The target was phosphoglycerate mutase from Alphaproteobacteria.

Target sequence: MTQDWYWVRHGPTHAKGMVGWTDLPADLGDTAALARLATYLPAAARVVSSDLTRAATTADAIAAGRLRLPHAPALREMHFGAWEMRHHAEIEAEDRDRIFAFWDQPGDVAPPGGESWNTLRTRVDGWVDAQATPGPLVAVAHFGVILTQVQRALGVTAREAFAHKIDNLSVTHLRRTGTAWQVETINHLP

Starting minibinder sequence: EEEEEEDDDDEEEEKEEALEFLKKLARRVLRYLEDDDDESVFFALRYFFMYAKSKGVPRSEAEDVLKKFFEDNSDDDDTLLLVR

Predicted starting complex, target first:
Amino acid sequence: MTQDWYWVRHGPTHAKGMVGWTDLPADLGDTAALARLATYLPAAARVVSSDLTRAATTADAIAAGRLRLPHAPALREMHFGAWEMRHHAEIEAEDRDRIFAFWDQPGDVAPPGGESWNTLRTRVDGWVDAQATPGPLVAVAHFGVILTQVQRALGVTAREAFAHKIDNLSVTHLRRTGTAWQVETINHLP
Amino acid sequence: EEEEEEDDDDEEEEKEEALEFLKKLARRVLRYLEDDDDESVFFALRYFFMYAKSKGVPRSEAEDVLKKFFEDNSDDDDTLLLVR
């Protein structure tokens, strides 16, 4: 069985701070970029998104007659818990040791009440692995979510995965054959 | 005269290369700040400090590189707050 996953990072929110599960809208004003994106993606692809508004509305904007699957809460961005919508300097003033551990020890360190990198990987991997239909799938999601899948496909550490940029409205194309993953492109802007 | 020292020149060369690459990573952070993409800023800062740690650059020294880079390339006070 072969699946072609086209991961799309939602349109920009222009928000200050760590957004996570905070449900902010995307700015979808760059209609030329959305049109190029919709044209680039396979016409036969099914389209799924996280249930966060910025992902869902971006998915609607590029659907272009494609089949929309139900929203997938498992594809939400990392939950930043008590750090949501806060500026880094504020968090440093309150808990410098924890935010620096979170920065330089990716894995099990989590924001208070939030998710660690490993928790995020587990829920995204689980949902992705449960998808049984072959062929192309467009998944509109978030920076952290897409990086977990790049990390798995390349077989690299979290540190190496964080070297990649994932721009708004970019496409990361990962191919699954059986249980094996292959990277076709990362962070492509159509 | 002892000639069995680890090569201090190689160690200094590796540190200089790491500091130069940290400036490239700081430029990536600055671009995301200029684009008002704080989610990307956060991931870029994570990579910046993970890279510094992997190369044995002390955290305070890495912070100084970032602060000086932003002072030289940005007048934005919010940028400077990230590295206080």

All structures were predicted, and every binding outcome was computed from their interfaces rather than measured.

## Trial 1: Positions 49 and 53

Changing binder phenylalanine 49 to glycine and lysine 53 to arginine gave a design predicted to bind more weakly than the starting sequence, which remained the reference. In the binder's second helix, Phe49 had packed against target Phe100 and Trp103, whereas glycine only grazed target Asp104. Arg53 kept the lysine's salt bridge to that aspartate. Lost aromatic packing was the likelier cause, although the replacements were not tested separately.

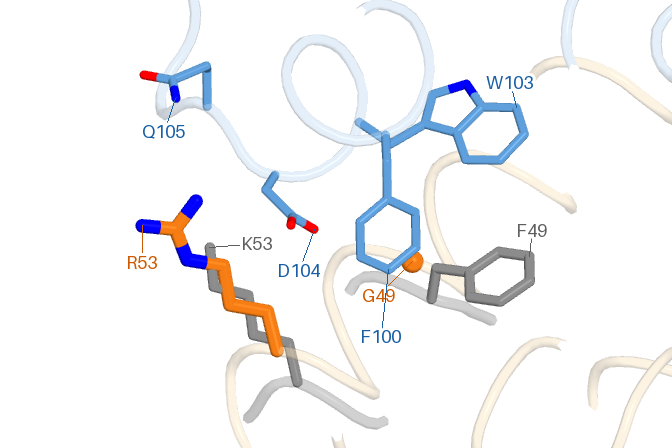
Phenylalanine 49 to glycine and lysine 53 to arginine near target Phe100, Trp103 and Asp104, with old side chains gray, new ones orange and target residues blue. The close-ups each come from a single predicted structure, whose polar contacts are dashed; a bond that most other predictions lack is treated as absent in the text.

## Trial 2: Position 63

Changing glutamate 63 to isoleucine, in the binder's third helix, left computed binding about the same. A salt bridge to target Arg96 gave way to packing against target Phe100, so a hydrophobic contact may have compensated for a charged one. The reference kept its glutamate.

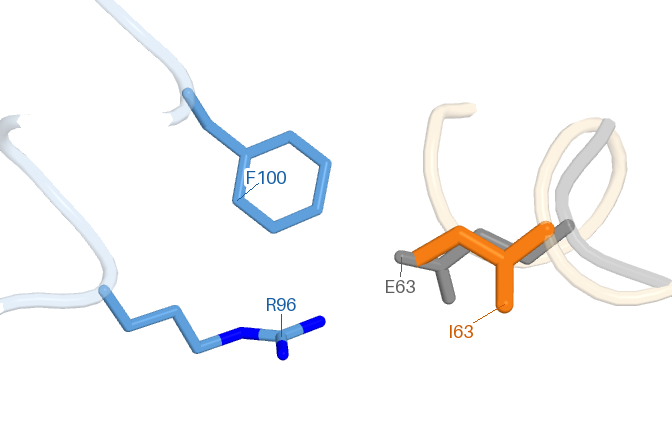
Glutamate 63 to isoleucine, beside target Arg96 and Phe100.

## Trial 3: Position 28

Changing arginine 28 to tyrosine, in the binder's first helix, was expected to hurt binding and was not retained. Both side chains packed against target Lys165, but only arginine donated a hydrogen bond to the backbone of target Ala163. New contacts formed elsewhere, including a hydrogen bond from binder Arg46 to the backbone of target Pro106. The rigid ring may have fitted poorly, but the contacts did not settle the cause.

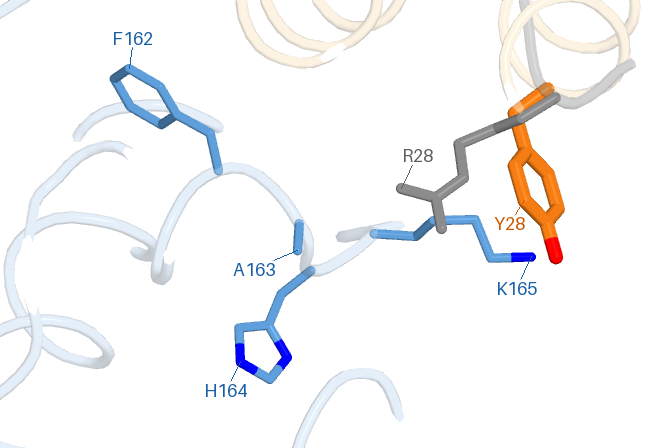
Arginine 28 to tyrosine, near target Ala163 and Lys165.

## Trial 4: Position 40

With serine 40 changed to phenylalanine, the design ranked far worse, and no reliable bound arrangement was predicted. In the reference, this second-helix serine hydrogen-bonded to target Arg9 and lay against target Phe143. Phenylalanine lacked the hydroxyl and was probably too large for the space. Serine stayed.

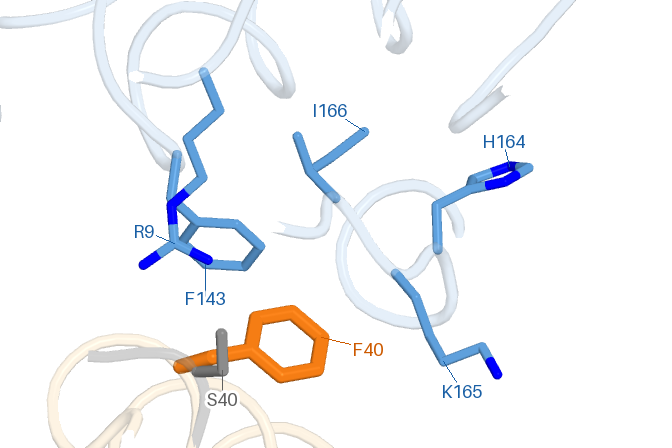
Serine 40 to phenylalanine, near target Arg9 and Phe143.

## Trial 5: Position 39

Changing glutamate 39 to methionine was computed to be roughly neutral, and the reference stood. Early in the binder's second helix, the glutamate had formed salt bridges with target Arg9 and Arg54 and touched Val19. Methionine instead packed against target Met18, Val19, Glu77 and Phe80. Its flexible, nonpolar chain apparently recovered through packing what it gave up in charge pairing.

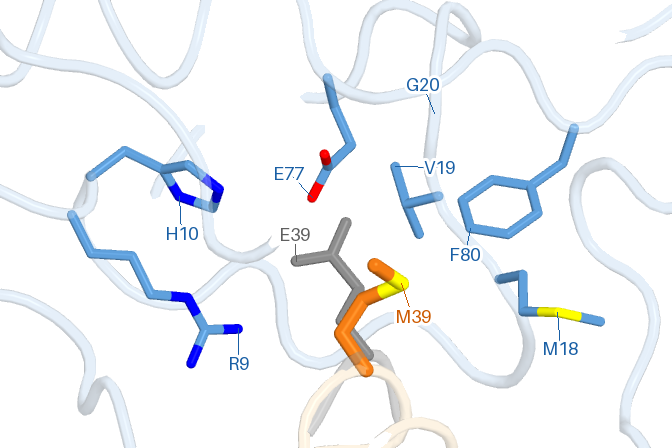
Glutamate 39 to methionine, among target Arg9, Met18, Val19, Glu77 and Phe80.

## Trial 6: Positions 28 and 39

Computed binding went down when arginine 28 to histidine was combined with glutamate 39 to glutamine. His28 made no persistent contact with the target. Gln39 exchanged the salt bridges for hydrogen bonds to target Glu77 and the Val19 backbone, and touched target Phe80. Glutamine may have compensated less well than methionine, but either replacement could have been responsible, and neither was kept.

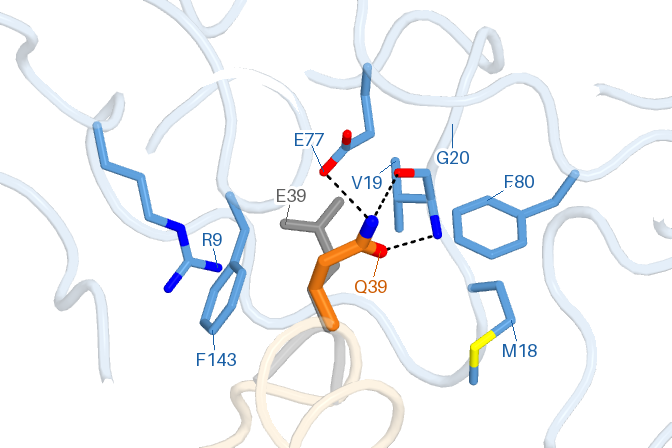
Glutamate 39 to glutamine, near target Arg9, Val19, Glu77 and Phe80.

## Trial 7: Positions 49 and 59

Phenylalanine 49 to alanine, together with arginine 59 to threonine, was computed to be strongly unfavorable, and the binder could no longer be placed with confidence. In the reference, Phe49 and the third-helix Arg59 both rested on target Phe100, with Phe49 also covering target Trp103. Shortening both probably stripped this aromatic patch of its partners. The pair was discarded.

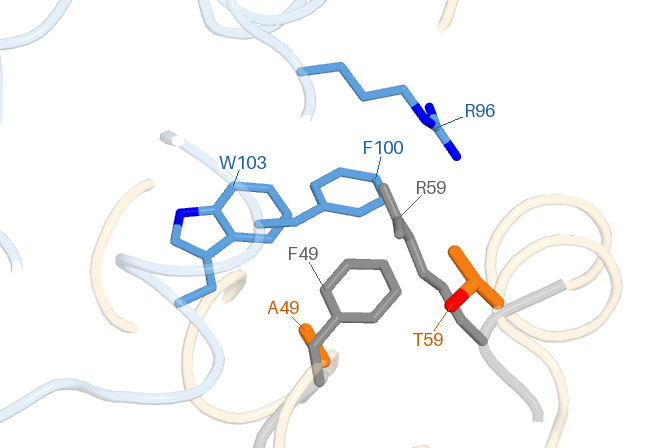
Phenylalanine 49 to alanine and arginine 59 to threonine, near target Phe100 and Trp103.

## Trial 8: Positions 32 and 39

A design carrying tyrosine 32 to leucine and glutamate 39 to tryptophan was predicted to bind far more weakly and was set aside. Its model was too uncertain to show new contacts. The first-helix Tyr32 had packed against target Lys165, and Glu39 had paired with target arginines. A bulky indole may not have fitted where methionine did, though the leucine could also have contributed.

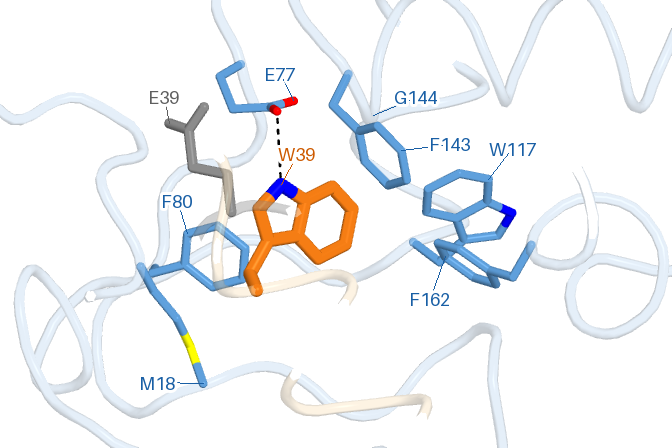
Glutamate 39 to tryptophan, near target Met18, Glu77, Phe80 and Phe143.

## Trial 9: Position 43

Changing phenylalanine 43 to tyrosine gave a design predicted to bind more tightly, which became the reference. The ring, in the binder's second helix, still packed against target Phe143, Gly144 and Phe162, while the added hydroxyl hydrogen-bonded to target Glu77. Supplying a partner for that carboxylate without sacrificing the ring's packing probably explained the gain, even though binder Phe42 lost contact with target Phe80 and Phe102.

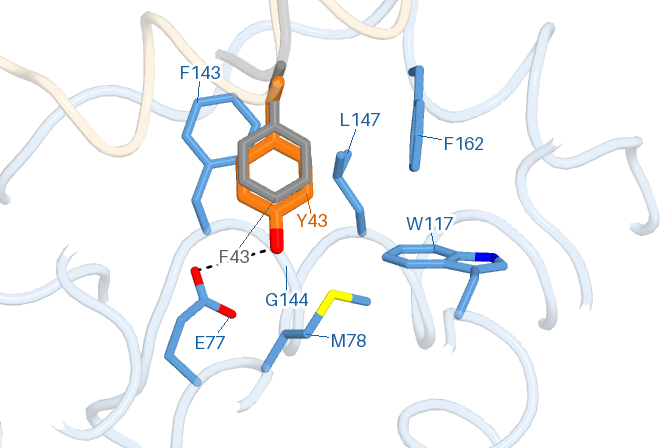
Phenylalanine 43 to tyrosine, among target Glu77, Phe143, Gly144 and Phe162.

## Trial 10: Position 39

Changing glutamate 39 to arginine sent computed binding sharply down and left no dependable model of the complex. In the reference, the glutamate paired with target Arg9 and Arg54 and hydrogen-bonded to target His10. Since neutral methionine had been tolerated, lost salt bridges alone seemed an insufficient explanation. More likely, a long cation was repelled or crowded by the target's arginines. Glutamate was retained.

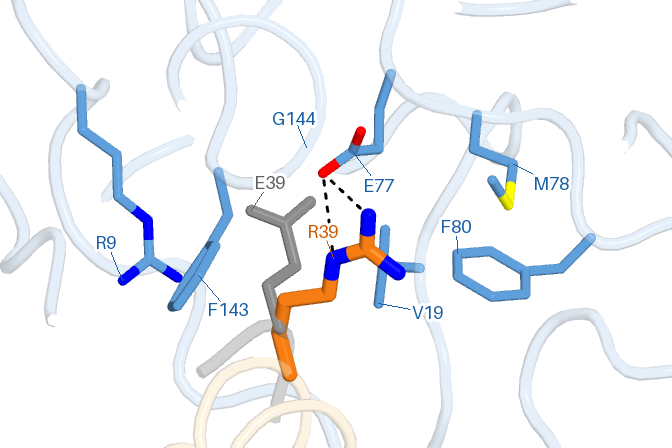
Glutamate 39 to arginine, near target Arg9, Val19 and Glu77.

## Trial 11: Positions 28 and 50

Arginine 28 to glutamine and methionine 50 to serine were together expected to help binding, and both entered the reference. Gln28 had no lasting target contact, so the hydrogen bond to the target's Ala163 backbone was dispensable in this combination. Ser50, in the second helix, kept the methionine's contacts with target Asp104, Pro106 and Arg159 but did not reach Phe162. Binder Asp37 switched its salt bridge from target Arg9 to Lys165. The contacts did not clearly explain the gain, and neither replacement could be credited alone.

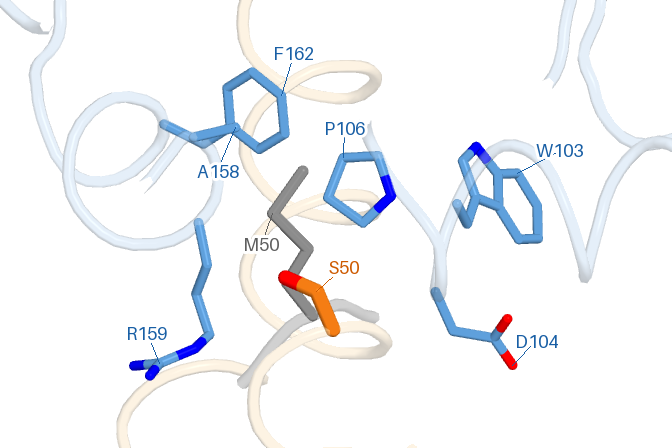
Methionine 50 to serine, near target Asp104, Pro106, Arg159 and Phe162.

## Trial 12: Position 42

The design with phenylalanine 42 changed to valine ranked better and took over as the reference. In the preceding reference, this second-helix ring had touched target Met18, Phe80 and Phe102, whereas valine reached only Met18 and Phe80. Binder Asp37 returned to target Arg9, Asp36 met target His14, and Gln28 replaced Tyr32 against target Lys165. A smaller hydrophobic side chain may have let the binder settle more comfortably.

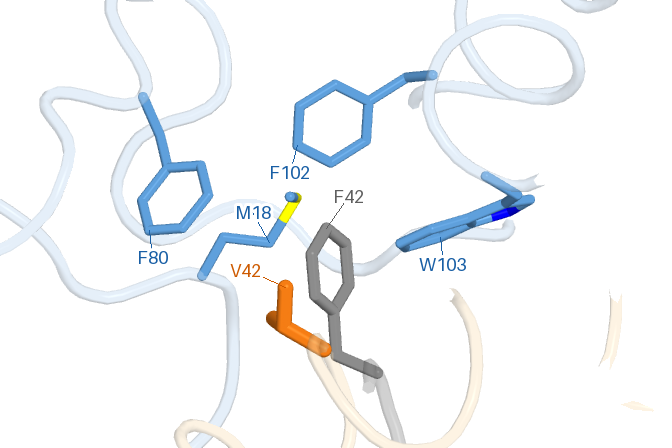
Phenylalanine 42 to valine, beside target Met18, Phe80 and Phe102.

## Trial 13: Position 82

Changing leucine 82 to phenylalanine made little difference to predicted binding. In the binder's fourth helix, leucine had only brushed target Ala89, while phenylalanine packed against target His87 and His88. This added contact, probably peripheral, brought no computed benefit, and the reference was unchanged.

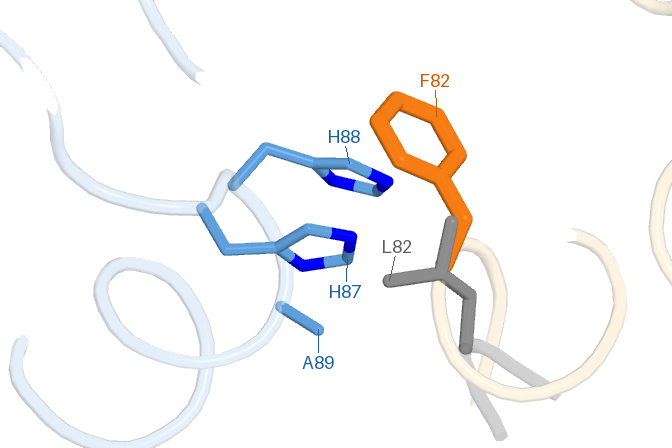
Leucine 82 to phenylalanine, near target His87, His88 and Ala89.

## Trial 14: Position 47

Changing tyrosine 47 to methionine, in the binder's second helix, was computed to be unfavorable and was not adopted. Both residues packed against target Arg159, Phe162 and Ala163, although binder Glu63 lost its contact with target Phe100. The unchanged local partners left the result unexplained, but a flat, rigid ring may have matched this surface better than a flexible chain.

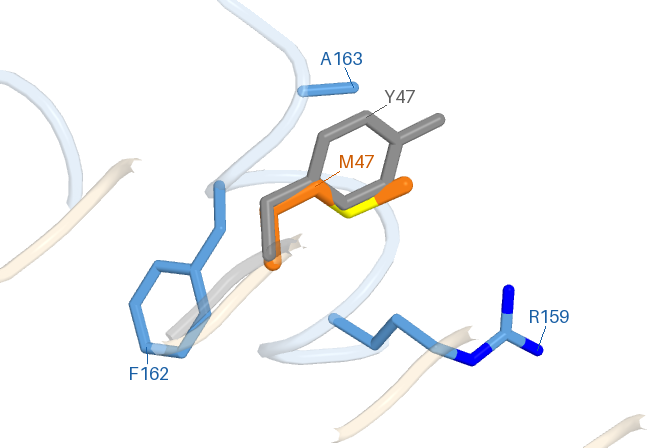
Tyrosine 47 to methionine, against target Arg159, Phe162 and Ala163.

## Trial 15: Positions 36 and 46

With aspartate 36 to glutamate and arginine 46 to methionine, the design ranked about level with the reference, which stayed in place. In a binder loop, Glu36 touched target His14 and Lys16 but lacked the aspartate's salt bridge to Lys16. In the second helix, Met46 lost the arginine's hydrogen bond to the backbone of target Phe102 but still packed against Phe102, Trp103 and Phe162. Packing may have mattered more than the polar bonds, unless opposing effects cancelled.

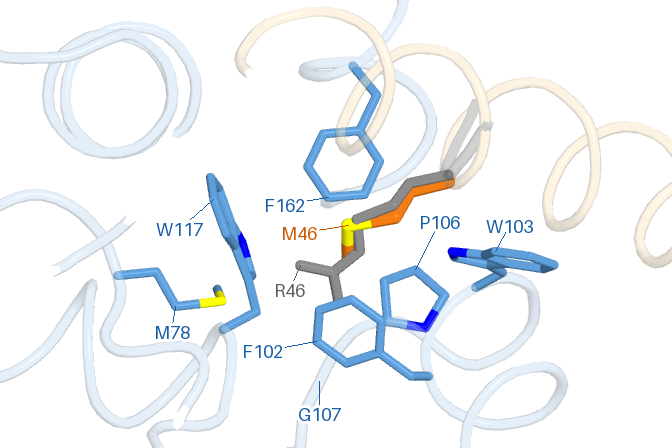
Arginine 46 to methionine, among target Phe102, Trp103 and Phe162.

## The resulting design

The best design was the reference established in trial 12, which ranked far better than the start and had a confidently predicted interface. It carried arginine 28 to glutamine, phenylalanine 42 to valine, phenylalanine 43 to tyrosine and methionine 50 to serine.

Final sequence: EEEEEEDDDDEEEEKEEALEFLKKLARQVLRYLEDDDDESVVYALRYFFSYAKSKGVPRSEAEDVLKKFFEDNSDDDDTLLLVR

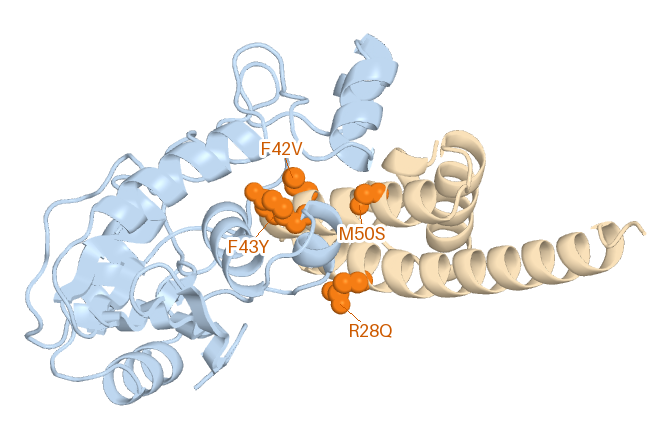
The whole final complex, with the target pale blue, the binder pale orange and side chains that differ from the start as orange spheres.

## What the predictions favored

The binder's second helix carried most of the interface. The predictions favored tyrosine at 43, packing against target Phe143 and Phe162 while hydrogen-bonding to Glu77, and tyrosine at 47, against target Arg159 and Phe162. They also appeared to favor a ring at 49 over target Phe100 and Trp103, though that position was only changed in pairs. Compact side chains suited other sites: serine at 40, valine at 42 and, in combination with glutamine at 28, serine at 50.

Near target Arg9 and Arg54, binder position 39 accepted glutamate or methionine, while a long side chain at 46 maintained packing on the target's aromatic residues. Positions 63 and 82 were indifferent to the replacements tried. The predictions argued against positive charge at 39, a bulky ring at 40, tyrosine at 28 and methionine at 47 and, less certainly, against tryptophan at 39 or a very small residue at 49.